The target is a TfoX family protein from Cystobacterineae.

Target sequence: MPRMDSLVEYTLELLEPLGRIQARSMFGGWGLMFGGRMFGIILGGQLYLKVDDVTRPAFAAEGCRPFSYESKGKTYVMNYWTPPVDAEDDGRMLLPWARRAVEAAARTAVKKAAAKKAPAVKKAPTAKKAPAAKKAPAAKKAPAKKAAAKKAAPKPKSKPRLKPS

Starting nanobody (VHH), numbered sequentially along the chain: EVQLVESGGGVVQPGGSLRLSCAASGFALSEQINYWYRQAAGIERELIASINSKAIIAYVDSVKGRFTISRDNSENTMYLQMNSLRAEDTGLYYCASAEILGEDEFGLSILYWGQGTLVTVSS

Modelled complex:
């Protein structure tokens, strides 16, 4: 039956006007494919869209954030960024961002094809470090599949423990 | 060792100006994507400006026209000129730089942060 995460199904519904999207299972989440290229990922209950030098300013201007994780004291980020918050549950607002991501993925594929001219170390040492999404660390918060569905009456009765510094 | 050090923060009246600096060591700013972020109390850091290796610049709408990012490659220093400051510009300002590790489909980079410099806009 449903082997696909509900956020994946919801995202596919929102992006239906984009055309044929394929969702593929990957370590720790799902990859969203268009035209044979990955343009999005869903990790830890959060959608991230492919970004390159051309589109990064637009995502940054809206306060979008890259997927990131910590490993051995260093911060790592990927070229996959959250969409604007107000677009996460509105297909009309999300669609332009997904189109930018599809275009970025296409440009990246062109660059990779060109870069293989000198086989030096192009595939050298950094094999596959990227998808360590199971870096539980992010898990603490990423969950938020803003299930378009529901709203709970939030009763902010919690007392945060602030540490002014 | 890779370091980013911000300076130039201070207290200023609304409508005033400040110029922030971000001095980098251990790498060349001109070869990376560089950012200014700010963080108001109780809020997550927000990106406000960026400049890439080709000097393509972007701003969020709230600072566009008032803030100017620039980079001096010979001093390996990035700047943020802030004019027409408003109370809502108060916060801790960070510079950041992304070192690209490869051109794979994920685009993995290491993000380096400075310690931040405080800007207070108050009458």
């Amino acid at each position: 039956m449903p082997r696909m995460d509900s956020l994946v199904e919801y995202t596919l519904e929102l992006l239906e006007p984009l055309g044929r999207i394929q969702a593929r299972s990957m370590f720790g989440g799902w990859g969203l494919m268009f035209g044979g290229r990955m343009f999005g990922i869903i990790l830890g209950g959060q959608l991230y869209l492919k970004v390159d030098d051309v589109t990064r300013p637009a995502f940054a201007a809206e306060g979008c954030r890259p997927f990131s994780y910590e490993s051995k004291g260093k911060t790592y980020v990927m070229n996959y960024w959250t969409p604007p918050v107000d677009a996460e549950d509105d297909g009309r607002m999300l669609l332009p961002w997904a189109r930018r991501a599809v275009e970025a993925a296409a440009r990246t594929a062109v660059k990779k094809a060109a870069a293989k001219k000198a086989p030096a170390v192009k595939k050298a040492p950094t094999a596959k470090k990227a998808p360590a999404a199971k870096k539980a660390p992010a898990a603490k918060k990423a969950p938020a599949k803003k299930a378009a569905a529901k709203k709970a009456a939030p009763k902010p009765k919690s007392k945060p423990r602030l540490k002014p510094s | 060792e890779v370091q980013l050090v911000e300076s130039g923060g201070g207290v200023v009246q609304p409508g005033g100006s400040l110029r922030l600096s971000c001095a980098a060591s251990g790498f060349a700013l001109s070869e990376q994507i560089n950012y200014w972020y700010r963080q108001a109390a109780g809020i997550e850091r927000e990106l406000i400006a960026s400049i890439n290796s080709k000097a393509i610049i972007a701003y969020v709408d709230s600072v566009k026209g008032r803030f100017t990012i620039s980079r001096d490659n010979s001093e390996n220093t990035m700047y943020l000129q802030m004019n027409s400051l408003r109370a809502e510009d108060t916060g801790l300002y960070y510079c950041a730089s992304a070192e690209i590790l490869g051109e794979d489909e994920f685009g993995l980079s290491i993000l380096y942060w400075g310690q931040g410099t405080l800007v207070t806009v108050s009458s």

All structures and binding effects here are computed estimates, and none has been tested experimentally.

## Design 1: Ala58His

Relative to the starting nanobody, our first parent, Ala58His is predicted to weaken the interaction. In CDR2, Ala58 rests against target Pro57. Histidine keeps that contact, packs against target Asp53 and hydrogen bonds to its backbone, while the binder shifts. The extra contacts don't explain the loss, though accommodating the larger ring may carry a cost.

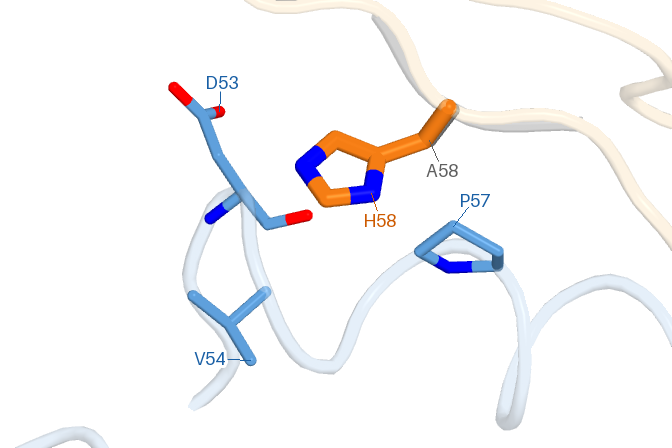
Ala58His near target Asp53, Val54 and Pro57 (blue), with the old side chain (gray) overlaid on the pose of the new one (orange). The close-ups each come from a single predicted structure, whose polar contacts are dashed; some don't hold up in repeat predictions, and the text doesn't count them.

## Design 2: Ser109Thr

With Ser109Thr on the binder, predicted affinity falls below the parent's. Ser109 in CDR3 makes a backbone-to-backbone hydrogen bond with Val77 on a target strand. The variant can't be placed reliably, so it is only an inference that threonine's branched side chain crowds this pairing.

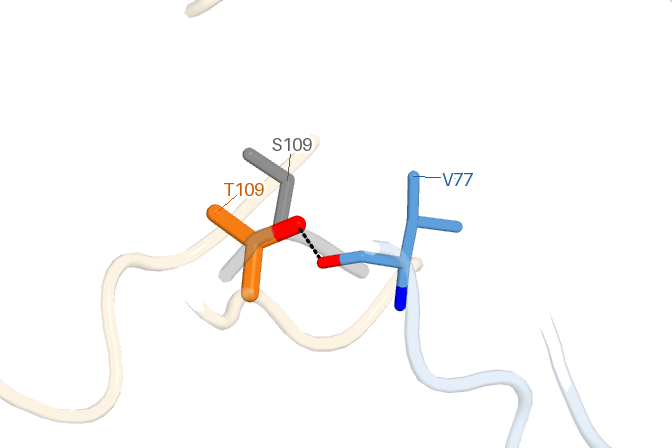
Ser109Thr beside target Val77.

## Design 3: Gly107Ile

Gly107Ile is predicted to be strongly affinity-lowering. The backbone of this CDR3 glycine hydrogen bonds to that of target Asn79, and no dependable binding arrangement emerges with isoleucine. Glycine allows close approaches and unusual backbone angles, either of which the loop may need.

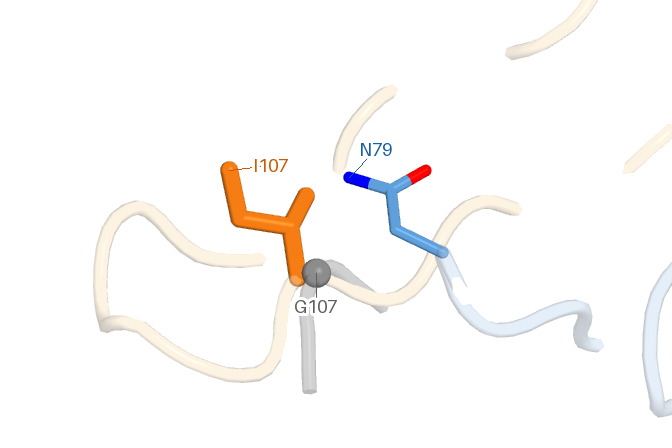
Gly107Ile laid onto the parent's pose, with target Asn79.

## Design 4: Gly102Tyr

Compared with the parent, Gly102Tyr makes the modeled interaction stronger, and it is carried forward. Gly102 in CDR3 has no consistent partner, and tyrosine only grazes target Lys134. As the binder shifts, its Leu108 moves from target Tyr76 to Met78, and its Ile110 picks up target Lys74. The benefit may therefore come indirectly, through loop shape.

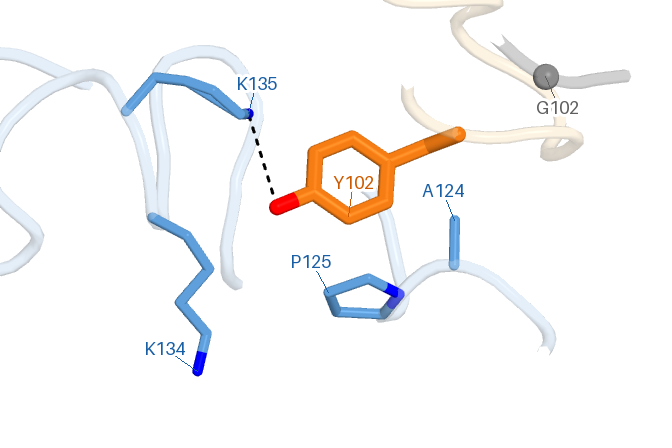
Gly102Tyr with target Ala124, Pro125, Lys134 and Lys135.

## Design 5: Gly107Trp

Putting Gly107Trp on the binder decreases computed affinity. In this parent, Gly107 only brushes target Val77, Met78 and Asn79. Tryptophan packs against target Asn79 and Thr108, and binder Leu108 regains target Tyr76. Since isoleucine also loses here, glycine's small size or flexibility probably matters more than added contact.

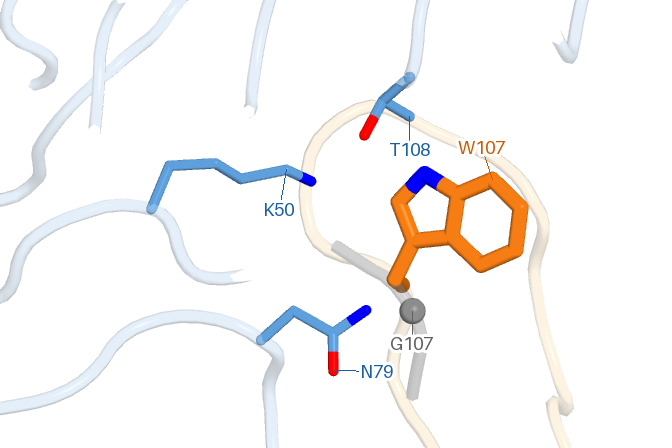
Gly107Trp with target Lys50, Asn79 and Thr108.

## Design 6: Ala98Leu

Ala98Leu is predicted to be roughly affinity-preserving, so the parent stays. Ala98 in CDR3 makes no stable contact, and leucine just reaches target Val77. Binder Tyr35 gains packing against target Arg56 while binder Leu108 loses target Met78, changes that may cancel out.

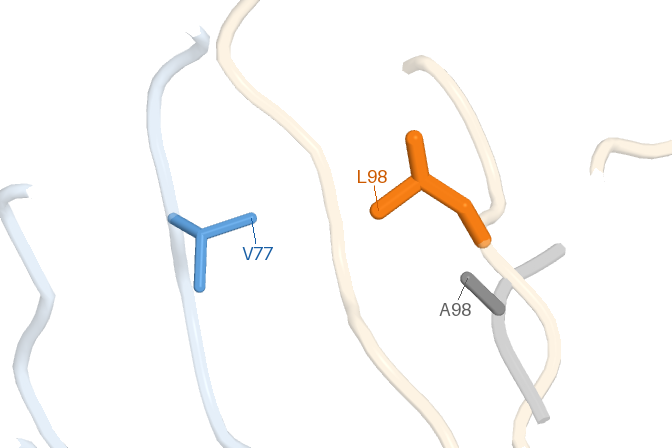
Ala98Leu near target Val77.

## Design 7: Ser53Arg

Ser53Arg strengthens the predicted interaction, and this design becomes the parent. The CDR2 serine has no regular partner, whereas arginine forms a salt bridge with target Asp53. That attraction plausibly outweighs the nearby positive charge of target Lys111. CDR3 also resettles: Asp104 and Gly107 gain backbone hydrogen bonds to target Lys50 and Asn79, respectively, and Leu108 trades target Met78 for Tyr76.

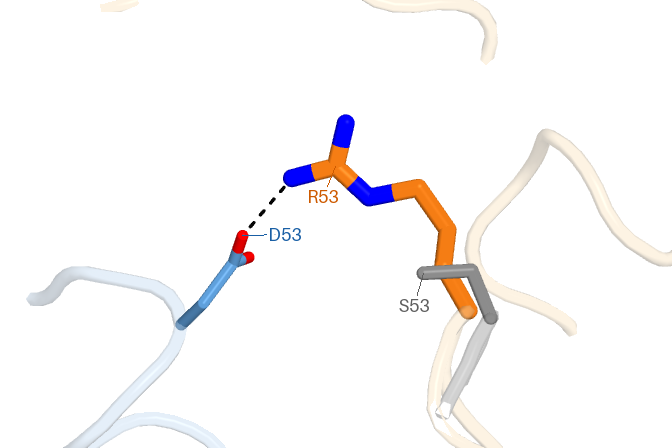
Ser53Arg with target Asp53, the old binder overlaid on the new pose.

## Design 8: Leu111Lys

With Leu111Lys, expected affinity drops far below the parent's. Leu111 in CDR3 pairs its backbone with target Thr75 and packs against target Thr75 and Val77. The lysine variant yields no trustworthy pose. A likely reason is that a charged side chain is a poor replacement for leucine on this largely nonpolar patch.

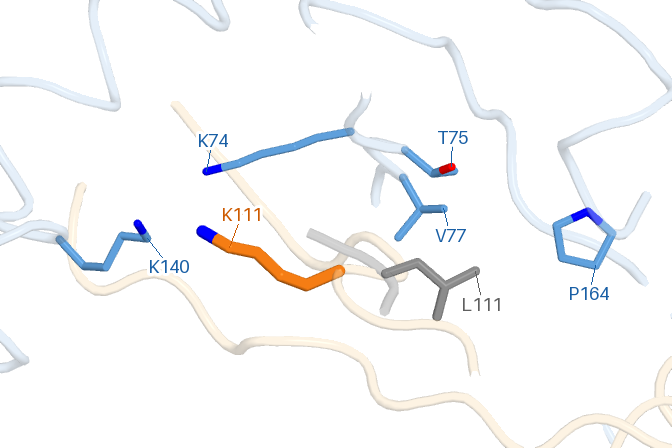
Leu111Lys laid onto the parent's pose, with target residues including Lys74, Thr75 and Val77.

## Design 9: Leu108Thr

Leu108Thr comes out as affinity-lowering in the model. Leu108 in CDR3 lies against target Tyr69 and Tyr76, but the shorter, more polar threonine keeps only Tyr76. Binder Ile56 also loses target Pro57, and binder Asp104 loses its bond to target Lys50. These aromatic rings seem to favor a larger hydrophobic partner.

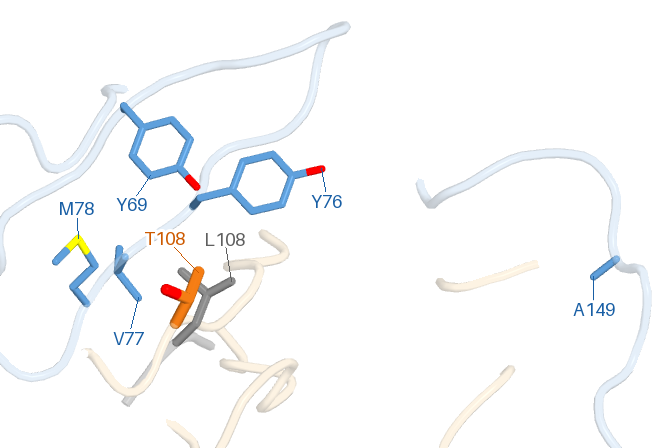
Leu108Thr with target residues including Tyr69, Tyr76, Val77 and Met78.

## Design 10: Tyr102Leu

Relative to the parent, Tyr102Leu makes the computed interaction weaker. The CDR3 tyrosine now only skims target Pro143, and leucine finds no lasting contact. The shifted binder loses both the Arg53 salt bridge to target Asp53 and the Asp104 bond to target Lys50. Tyrosine may support a loop arrangement that neither glycine nor leucine holds as well.

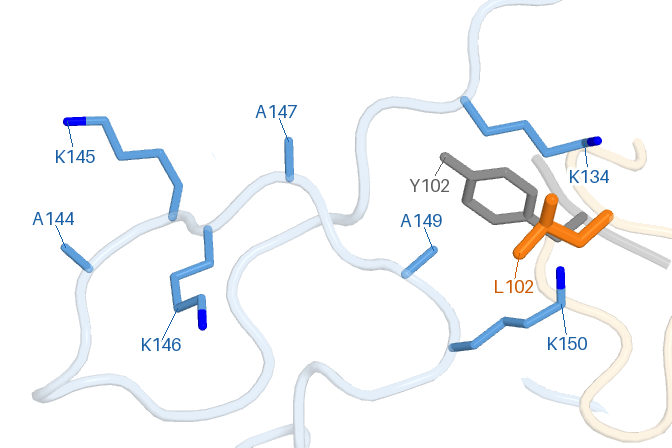
Tyr102Leu with target residues including Lys134, Ala144 and Lys145.

## Design 11: Glu103Arg

With Glu103Arg on the binder, predicted affinity decreases. Glu103 in CDR3 forms a salt bridge with Lys111 on a target helix, whereas arginine merely brushes target Lys112. Binder Asp104 and Gly107 also lose their backbone hydrogen bonds to target Lys50 and Asn79. Reversing the charge beside these lysines is probably unfavorable.

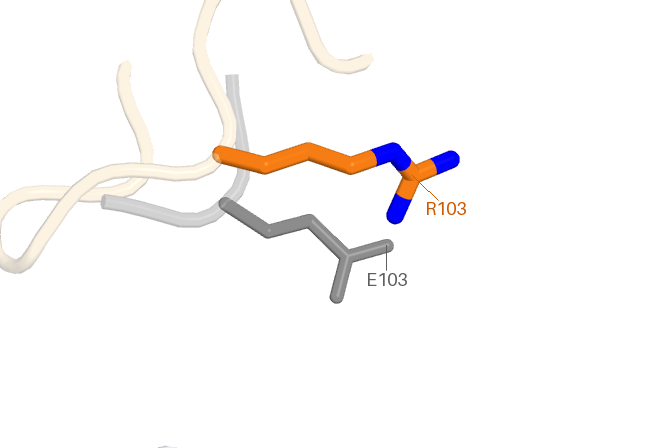
Glu103Arg, the old binder overlaid on the new pose, with no target residue close enough to draw.

## Design 12: Gln32Trp

Gln32Trp is predicted to be affinity-enhancing and joins the parent. Neither side chain at this CDR1 position makes sustained contact with the target. The binder shifts, but the contacts don't explain the improvement.

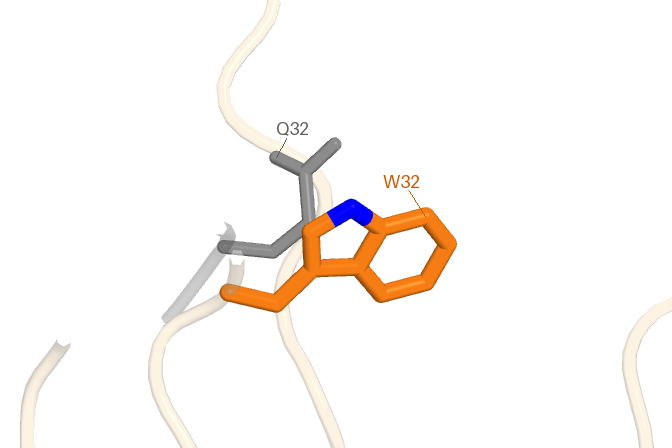
Gln32Trp, with no target residue near enough to show.

## Design 13: Glu103Gln

Glu103Gln weakens the modeled interaction relative to the parent. Here Glu103 only grazes target Thr108, and glutamine does the same to target Lys112. This parent shows no salt bridge at the position, but both replacements tried remove the negative charge, suggesting that general attraction to the lysine-rich helix helps.

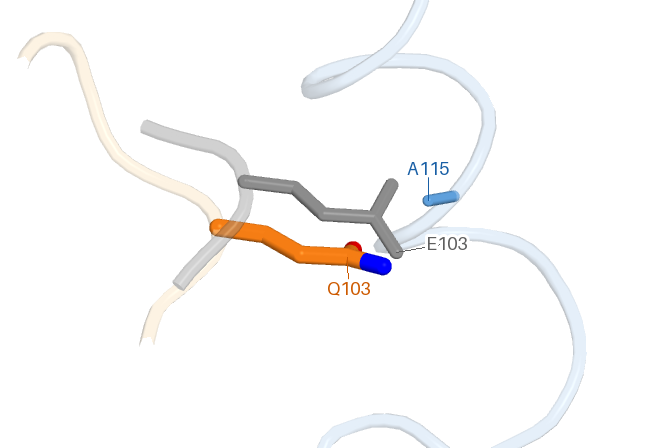
Glu103Gln with target Ala115, the old binder overlaid on the new pose.

## Design 14: Ser109Gly

With Ser109Gly, computed affinity rises, and the mutation is kept. The backbone hydrogen bond to target Val77 survives as the binder repositions. Binder Asn52 gains a hydrogen bond to the backbone of target Asp53, although binder Arg53 approaches the like charge of target Arg56. Binder Arg45, Leu101 and Ile110 lose contacts with target Arg65, Tyr76 and Lys74, respectively. These mixed changes give no clear cause, but the loss with threonine suggests that less bulk suits this backbone pairing.

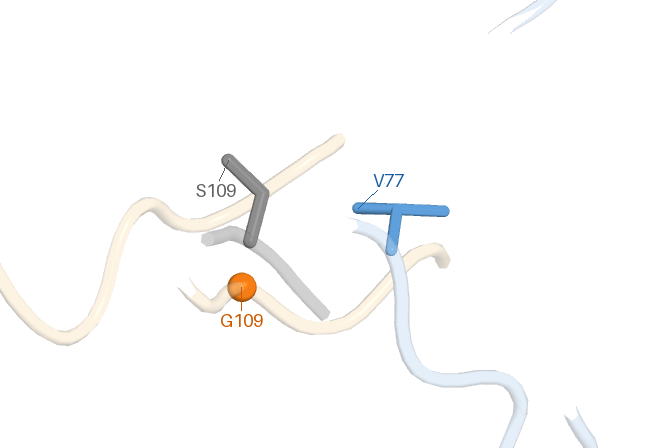
Ser109Gly with target Val77, the old binder overlaid on the new pose.

## Design 15: Asp104Glu

Asp104Glu is predicted to be sharply affinity-lowering. Asp104 in CDR3 makes a backbone hydrogen bond to target Lys50, while glutamate, in a shifted pose, has only glancing contact with target Lys50, Thr108 and Lys123. The charge is unchanged, so the extra methylene probably disturbs the loop's geometry.

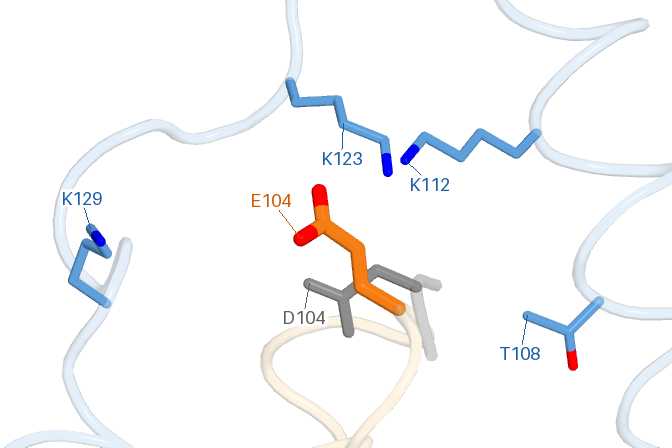
Asp104Glu with target Thr108, Lys112, Lys123 and Lys129.

## What the predictions favor

The best design of the series is Gln32Trp/Ser53Arg/Gly102Tyr/Ser109Gly. It is predicted to bind far better than the starting nanobody, and its interface is modeled with confidence.

Its sequence: EVQLVESGGGVVQPGGSLRLSCAASGFALSEWINYWYRQAAGIERELIASINRKAIIAYVDSVKGRFTISRDNSENTMYLQMNSLRAEDTGLYYCASAEILYEDEFGLGILYWGQGTLVTVSS

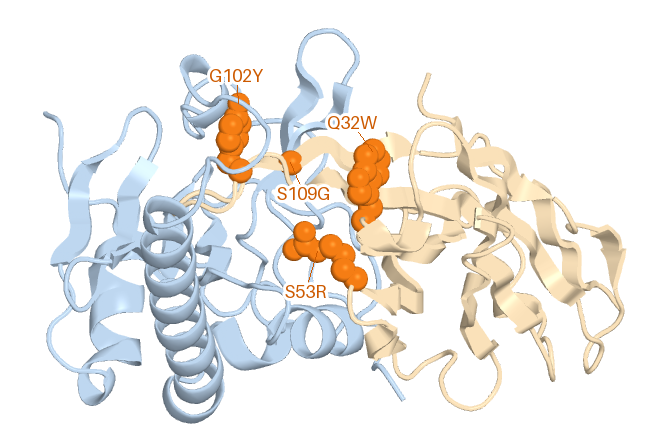
The whole complex, with the target pale blue, the binder pale orange and the side chains that differ from the start as orange spheres.

In the models, CDR3 carries most of the interface. Binder Phe106, Gly107, Gly109 and Leu111 pair with the backbone of target Asn79, Val77 and Thr75, while binder Asp104 and Glu105 make backbone hydrogen bonds to target Lys50. Hydrophobic packing accompanies this: Phe106 on target Met38 and Met78, Leu108 and Ile110 on target Tyr76, and Leu111 on target Thr75 and Val77. CDR2 adds a patch around target Asp53 and Pro57.

On the binder, the predictions favor glycine at 107 and 109, leucine at 108 and 111, aspartate at 104 and a negative charge at 103. In CDR2, they favor a small residue at 58 and arginine at 53 to meet target Asp53. Trp32 and Tyr102 are also preferred, despite little or no direct contact. They argue against adding bulk along the paired backbone, making the packing leucines polar or charged, and lengthening Asp104 even with its charge preserved.